Biochemist: What surface does this minibinder cover on its target, a YhcH/YjgK/YiaL family protein from Eubacteriales?

The target: MVIDKIENFNMYCTNEVMKKACEFMKTHDFSKDSTGVHKIEGEDFFYVIAEYDTKNLEDGFWESHKKYIDVHYMKKGDEKIYYGNFDDMKILKDYDETGDCYILDGESQGEVIVKEESFALCYPQDVHMPGIKVNNNISIRKVIFKIPM

The starting binder: MFTEEDKRALFAALRARARGEISIPQYKSEIREIAEAHGLGATDEDYERFIKFFTRGLRKGKSKEEIAEELLALIRENR

Predicted complex (target, then binder):
């Protein structure tokens, strides 16, 4: 899992789809996009506008993905994301192809704070519990890029 | 009796709302559509309570079917 400021995202682009997503991030104004899925004609990546109040730890759940790399790009507010490696976690629910999702359980191996204009890059092995409050429950706006593996 | 389609739609709406990937009005509309087809209603407090019930159920490893059935039972009990 990678955490950094969005201005450094290009340092982590390992394929052409990620490079295209990076250029889109630099040029697109996300402030007027509606909540939900946004597909881009001619591109292999898509993004999701997620808006919610940050949660208490007991209200979070562990998930990972198989088809897509996630980039959690914070536009408004902050959140805590807990991390564990897939090989160290217990699968509670087998892979849901419709949601591109495993549900897991296990001990946290660490946590990060994703601040405004920062990102968390989650590969398929990065089991994560996003959306946890830093100090208080606050309203956030996050862009989640889905980049094919 | 709720169909398998109803349970899938309920689970999908709850998951999307828990991730913030649909708006609150859209979430309420989707849940209301399912509940009203079976003569049931829900309050604004119920809609938020359903999200907490859903996420805690996932954390306990409940199946989507188990979560959907328990949630629908919860809606009936609040009459």
């Amino acid at each position: 899992m990678v955490i950094d400021k969005i201005e450094n995202f290009n340092m982590y682009c390992t394929n052409e789809v990620m490079k295209k997503a990076c250029e889109f991030m630099k040029t697109h104004d996300f402030s007027k996009d509606s909540t939900g899925v946004h597909k881009i004609e001619g591109e292999d990546f898509f993004y999701v506008i997620a808006e919610y109040d940050t949660k208490n730890l007991e209200d979070g759940f562990w998930e990972s993905h198989k088809k897509y790399i996630d980039v959690h790009y914070m536009k408004k507010g902050d959140e805590k994301i807990y991390y564990g490696n897939f090989d160290d976690m217990k699968i509670l629910k087998d892979y849901d192809e419709t949601g591109d999702c495993y549900i897991l359980d296990g001990e946290s191996q660490g946590e990060v704070i994703v601040k405004e204009e920062s990102f968390a890059l989650c590969y398929p092995q990065d089991v994560h519990m996003p959306g946890i409050k830093v100090n208080n429950n606050i309203s956030i706006r996050k862009v989640i890029f889905k980049i094919p593996m | 009796m709720f169909t398998e389609e109803d349970k899938r739609a309920l689970f999908a709406a709850l998951r999307a709302r828990a991730r913030g990937e649909i708006s609150i009005p859209q979430y309420k509309s989707e849940i209301r559509e399912i509940a009203e087809a079976h003569g049931l209603g829900a309050t604004d407090e119920d809609y938020e309570r359903f999200i907490k019930f859903f996420t805690r159920g996932l954390r306990k490893g409940k199946s989507k079917e188990e979560i959907a059935e328990e949630l629908l039972a919860l809606i009936r009990e609040n009459r």

Structural biologist: A largely acidic patch of strands, loops and a short helical stretch, including target E51, E58, D59, E63 and D96, along with aromatic F61 and basic K93. Every structure and binding outcome here is predicted, and none is measured.

Biochemist: What does changing the binder from R to V at position 15 do?

Structural biologist: R15, in helix 1, forms a salt bridge with target D96. The mutant ranks worse, so the starting sequence remains the working design. Valine finds no lasting contact, probably being too short to offer anything in exchange.

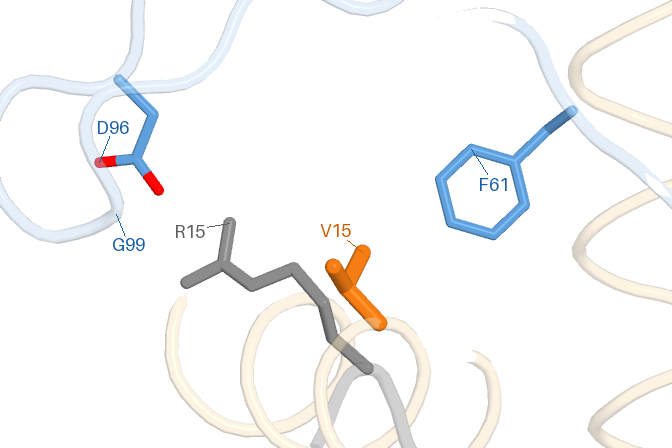
R to V at position 15, with the old side chain gray, the new one orange, and target F61, D96 and G99 blue. Each close-up shows one of several predicted models, with close polar atoms joined by dashes; a bond that most other predictions lack is treated as absent in the text.

Biochemist: And G to P at position 20?

Structural biologist: G20, in the loop after helix 1, hydrogen-bonds backbone to backbone with target E51. The calculation strongly disfavors proline and cannot place the mutant reliably. Proline lacks an amide hydrogen and restricts the backbone, either of which could spoil that pairing.

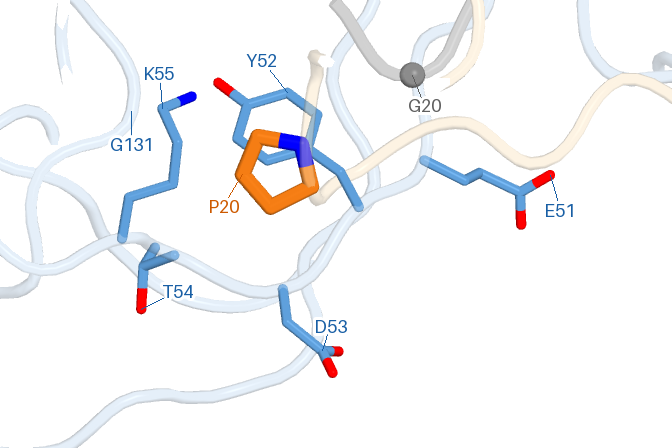
G to P at position 20, overlaid on the earlier pose, near target E51, Y52 and D53.

Biochemist: Next door, E to D at position 21?

Structural biologist: This loop glutamate rests against target V48. The change is predicted to impair binding, and no dependable arrangement emerges. Since the charge is conserved, side-chain length may be what matters.

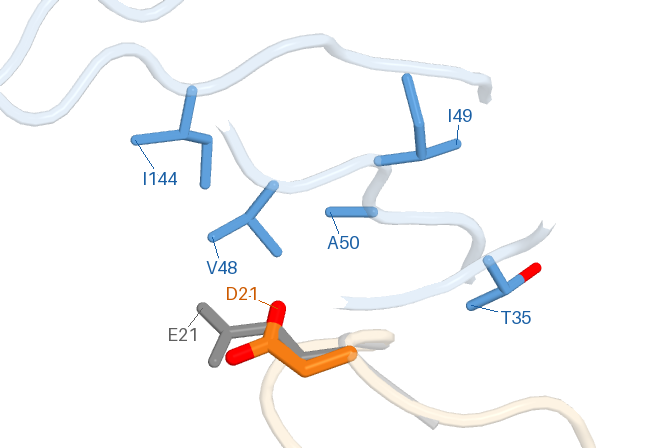
E to D at position 21, near target V48, I49 and A50.

Biochemist: What about E to A at position 77?

Structural biologist: E77 sits in helix 4 without a regular partner on the target. The change is predicted to be neutral and is not kept. Alanine also lies away from the interface, presumably explaining the indifference.

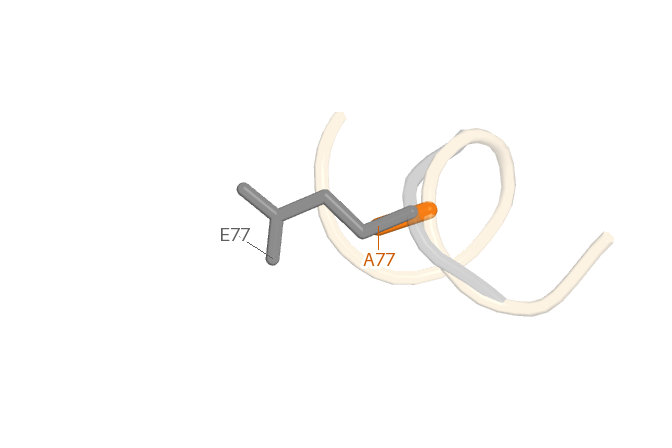
E to A at position 77, with no target residue close enough to draw.

Biochemist: Take A to F at position 18, G to Y at position 20 and E to T at position 21 together.

Structural biologist: A18, in helix 1, grazes target K55 and F61, while G20 and E21 meet target E51 and V48. By the model, this mutant is far less likely to bind, and its placement is uncertain. The rings may crowd a close approach, but no single change can be blamed.

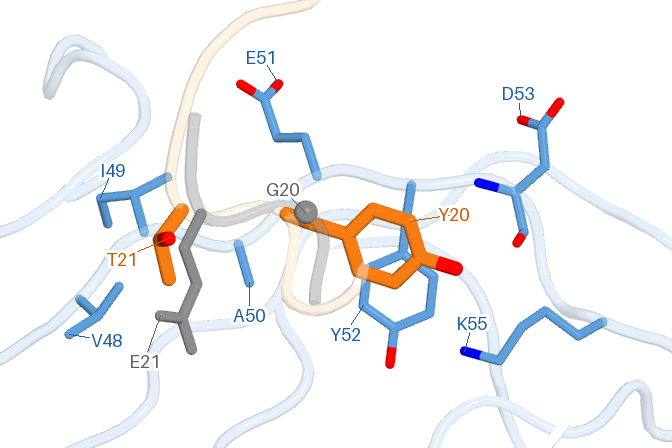
G to Y at position 20 and E to T at position 21, overlaid on the earlier pose, near target V48 and E51.

Biochemist: How does G to S at position 61 fare?

Structural biologist: Binder G61, in the loop before helix 4, brushes target L92. Serine ranks worse. It lightly meets target L92 and K93, and binder K64 gains a salt bridge with target D96, so the contacts don't explain the decline.

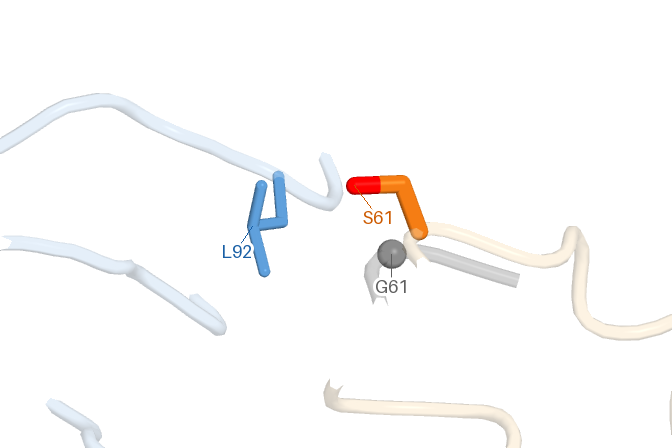
G to S at position 61, beside target L92.

Biochemist: R to N at position 19?

Structural biologist: R19, in helix 1, makes a salt bridge with target E63. The ranking is about the same, and arginine stays. Asparagine hydrogen-bonds to that glutamate, while binder R15 trades target D96 for a salt bridge with target E63 and a hydrogen bond to the target's G99 backbone. Binder F11 also settles against target K93. This rearrangement may compensate.

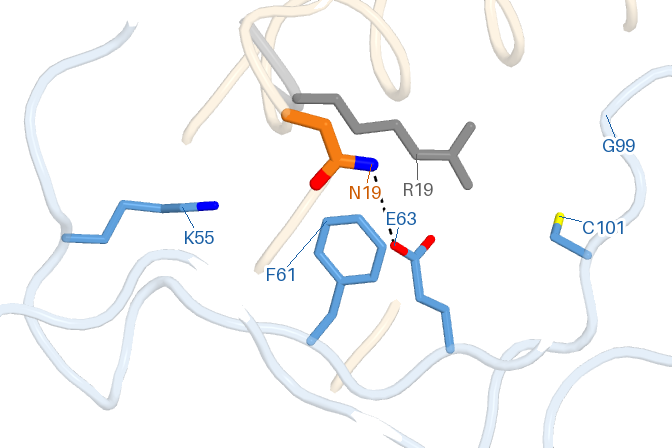
R to N at position 19, near target E63 and G99.

Biochemist: What happens with R to T at position 59?

Structural biologist: From helix 3, binder R59 hydrogen-bonds to the backbone of target L57, E58 and G60, also leaning on that glutamate. The change is predicted to be deleterious. Threonine only skims target G60, F61 and L92, and binder T55 loses its hydrogen bond to the target's D59 backbone. Threonine probably lacks the reach.

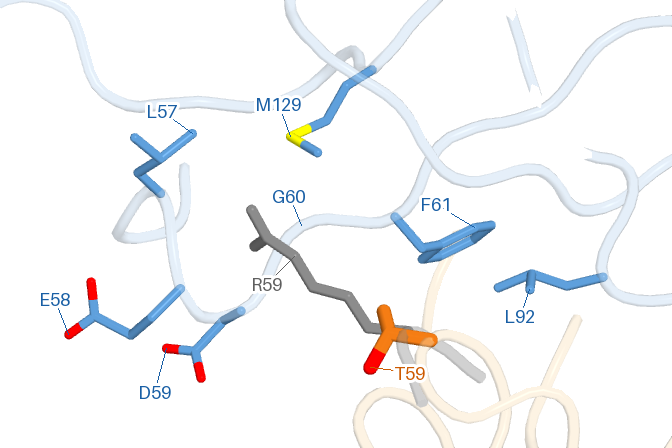
R to T at position 59, near target L57, E58 and G60.

Biochemist: And K to N at position 64?

Structural biologist: K64, in helix 4, has only glancing contact with target K93. This mutant ranks better and becomes the working design. Asparagine hydrogen-bonds to that lysine, plausibly replacing repulsion between like charges with a useful polar contact.

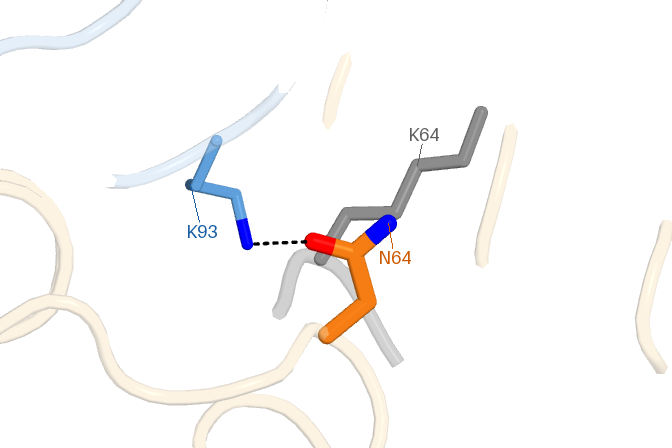
K to N at position 64, beside target K93.

Biochemist: Suppose we combine R to Y at position 17, K to R at position 52 and T to S at position 55.

Structural biologist: R17, in helix 1, hydrogen-bonds to the target's E51 backbone. In helix 3, K52 grazes target D59, while T55 bonds to that aspartate's backbone and lies against target F61. The combination ranks far worse. Neither Y17 nor R52 holds a contact, although S55 keeps the bond and nestles against target D59, and binder R19 gains a hydrogen bond to the target's G99 backbone. Losing R17's bond may contribute, but its effect isn't isolated.

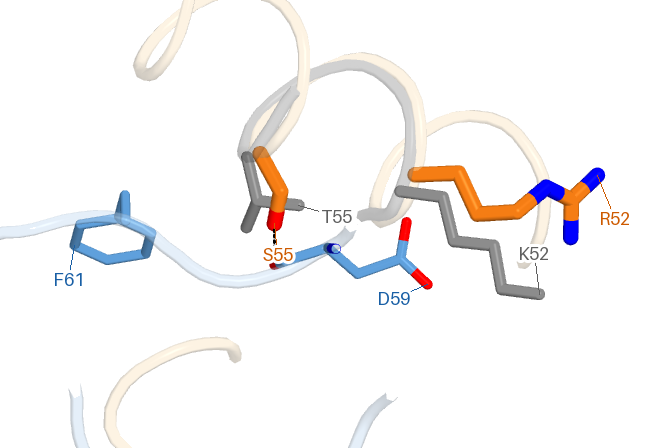
T to S at position 55 and K to R at position 52, near target D59 and F61.

Biochemist: What about R to D at position 15, R to A at position 19 and L to M at position 58?

Structural biologist: The arginines pair with target D96 and E63, and L58, in helix 3, sits against target F61, K93 and I103. Predicted binding is severely impaired, with no trustworthy placement. Removing positive charges and adding a negative one beside an acidic surface is a plausible cause, though methionine's share is unknown.

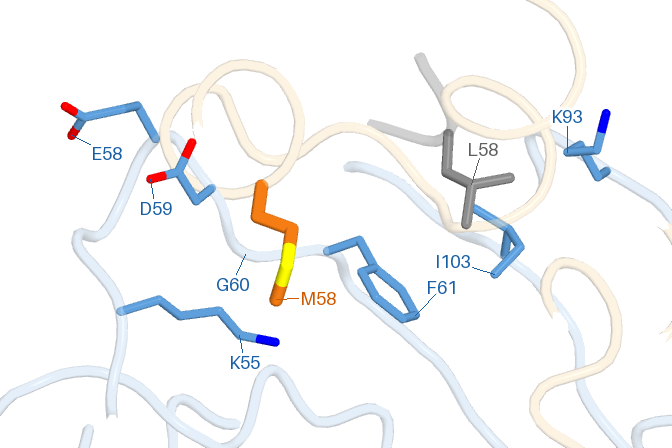
L to M at position 58, overlaid on the earlier pose, near target F61, K93 and I103.

Biochemist: R to Q at position 59?

Structural biologist: In the working design, R59 hydrogen-bonds to the backbone of target L57 and G60 and rests on target E58. The calculation favors glutamine, which is carried forward. It bonds to the backbone of target E58 and G60. Meanwhile binder T55 shifts its packing from target F61 to D59, and binder N64 adds a hydrogen bond to target D96. A long, flexible donor apparently suffices without a charge.

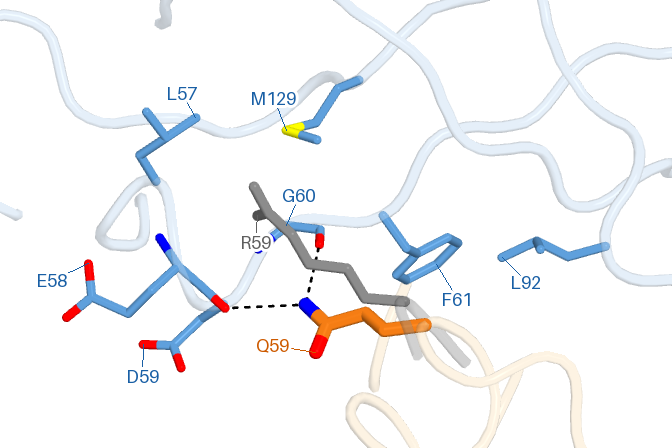
R to Q at position 59, near target L57, E58 and G60.

Biochemist: How about F to Y at position 11?

Structural biologist: F11, in helix 1, just reaches target D96. By the model, the mutant is about as likely to bind, so the working design stands. Tyrosine only brushes target K93 and D96, suggesting its hydroxyl adds little.

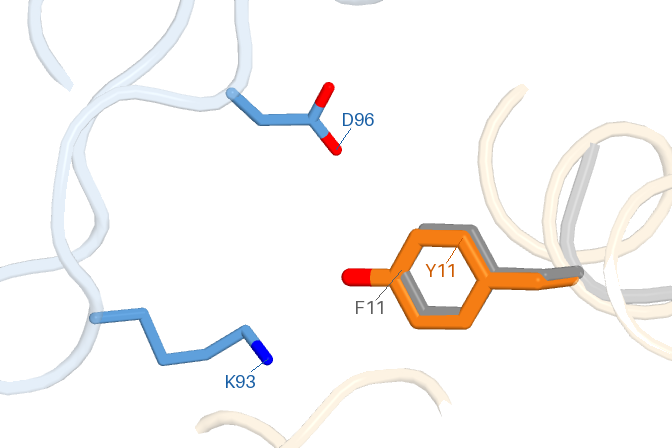
F to Y at position 11, near target K93 and D96.

Biochemist: And L to I at position 10?

Structural biologist: This helix 1 leucine has no persistent target contact. The ranking holds level, and leucine is retained. Isoleucine makes none either, so the target probably senses little difference.

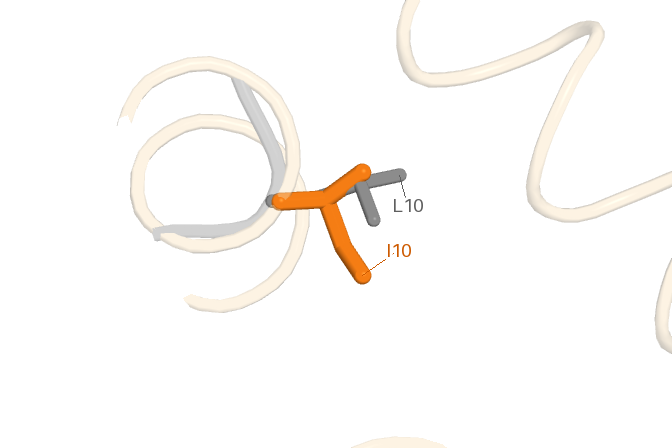
L to I at position 10, with no target residue near enough to show.

Biochemist: What comes of F to Y at position 11, R to L at position 15 and Y to F at position 47 together?

Structural biologist: F11 grazes target D96, R15 forms a salt bridge with it, and Y47, in helix 3, has no stable target contact. The set is predicted to improve binding and enters the working design. L15 lightly touches target F61, T98, G99 and C101, and binder R19 now lies against target G99. Y11 skims target K93 and D96, while F47 stays unengaged. Leucine may reach surface that valine cannot. Still, although tyrosine alone is neutral, the credit belongs to the set.

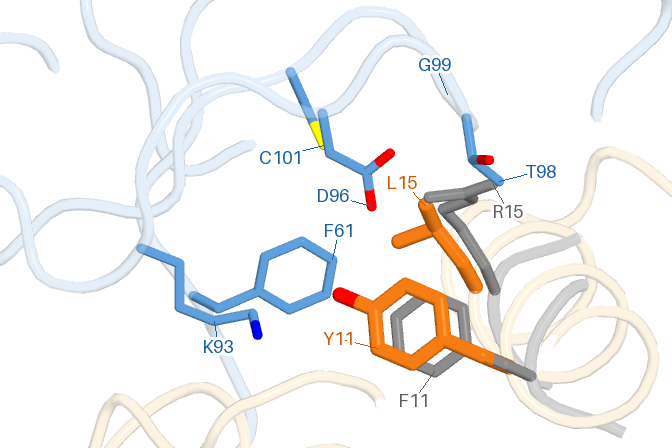
R to L at position 15 and F to Y at position 11, near target F61, K93, D96 and G99.

Biochemist: A to P at position 18?

Structural biologist: A18 makes light contact with target K55 and F61. Proline is predicted to be highly deleterious. It brushes those residues and target Y52, while binder R19 loses its packing against target G99. Proline likely distorts the end of helix 1.

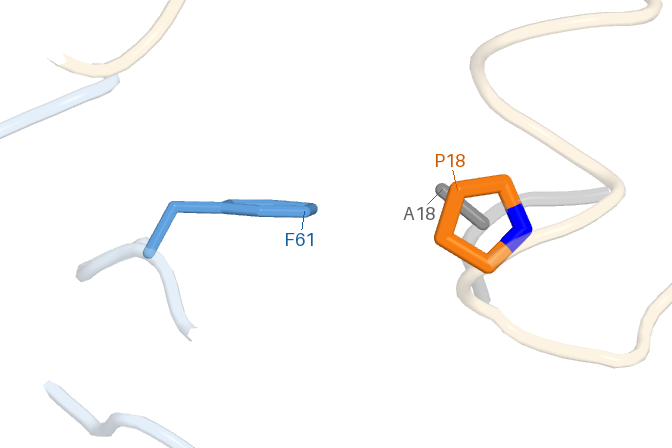
A to P at position 18, beside target F61.

Biochemist: And Q to Y at position 59?

Structural biologist: Q59 hydrogen-bonds to the backbone of target E58 and G60. The mutant is heavily disfavored by the calculation. Tyrosine bonds to and rests on target G60 but loses the bond to target E58, perhaps because a rigid ring cannot follow that backbone.

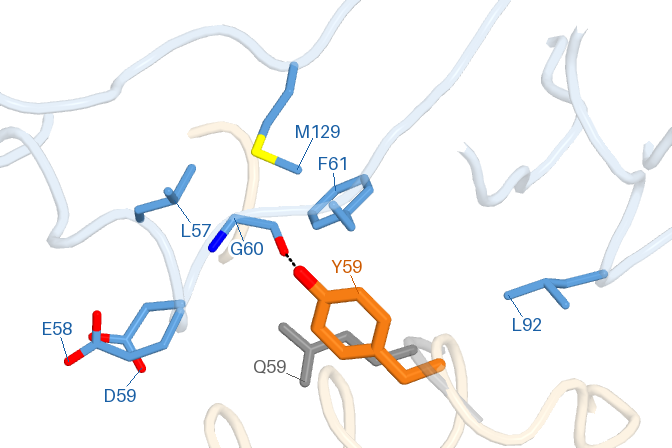
Q to Y at position 59, near target E58 and G60.

Biochemist: Which design comes out best overall?

Structural biologist: The one carrying Y11, L15, F47, Q59 and N64. It ranks far better than the start, and its interface is confidently predicted.

Its sequence: MFTEEDKRALYAALLARARGEISIPQYKSEIREIAEAHGLGATDEDFERFIKFFTRGLQKGKSNEEIAEELLALIRENR

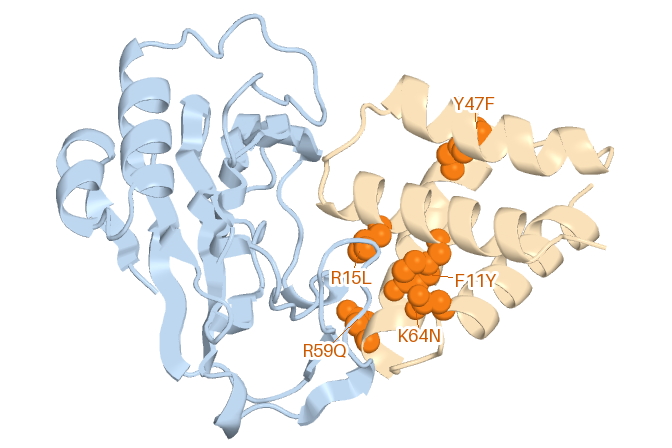
The whole final complex, with the target pale blue, the binder pale orange, and side chains that differ from the start as orange spheres.

Biochemist: So what does this target want from a binder?

Structural biologist: The predictions favor hydrogen bonds to its exposed backbone: binder R17 and G20 at target E51, and a flexible donor at position 59, with glutamine the best tried, at target E58 and G60. They favor neutral, polar N64 beside target K93 and D96, and glutamate's length at position 21 against target V48. Position 19 accepts arginine or asparagine as a partner for target E63. Binder T55 and R56 engage target D59, and hydrophobic L58 covers target F61, K93 and I103, though none of these is varied alone. Position 15 can do without its salt bridge, at least as leucine alongside Y11 and F47.

The calculations disfavor proline at binder positions 18 and 20, valine at 15, aspartate at 21, threonine or tyrosine at 59, and serine at 61. Judging only from combinations, they also discourage aromatic bulk at 18 and 20, and making helix 1 more acidic where it faces this acidic surface.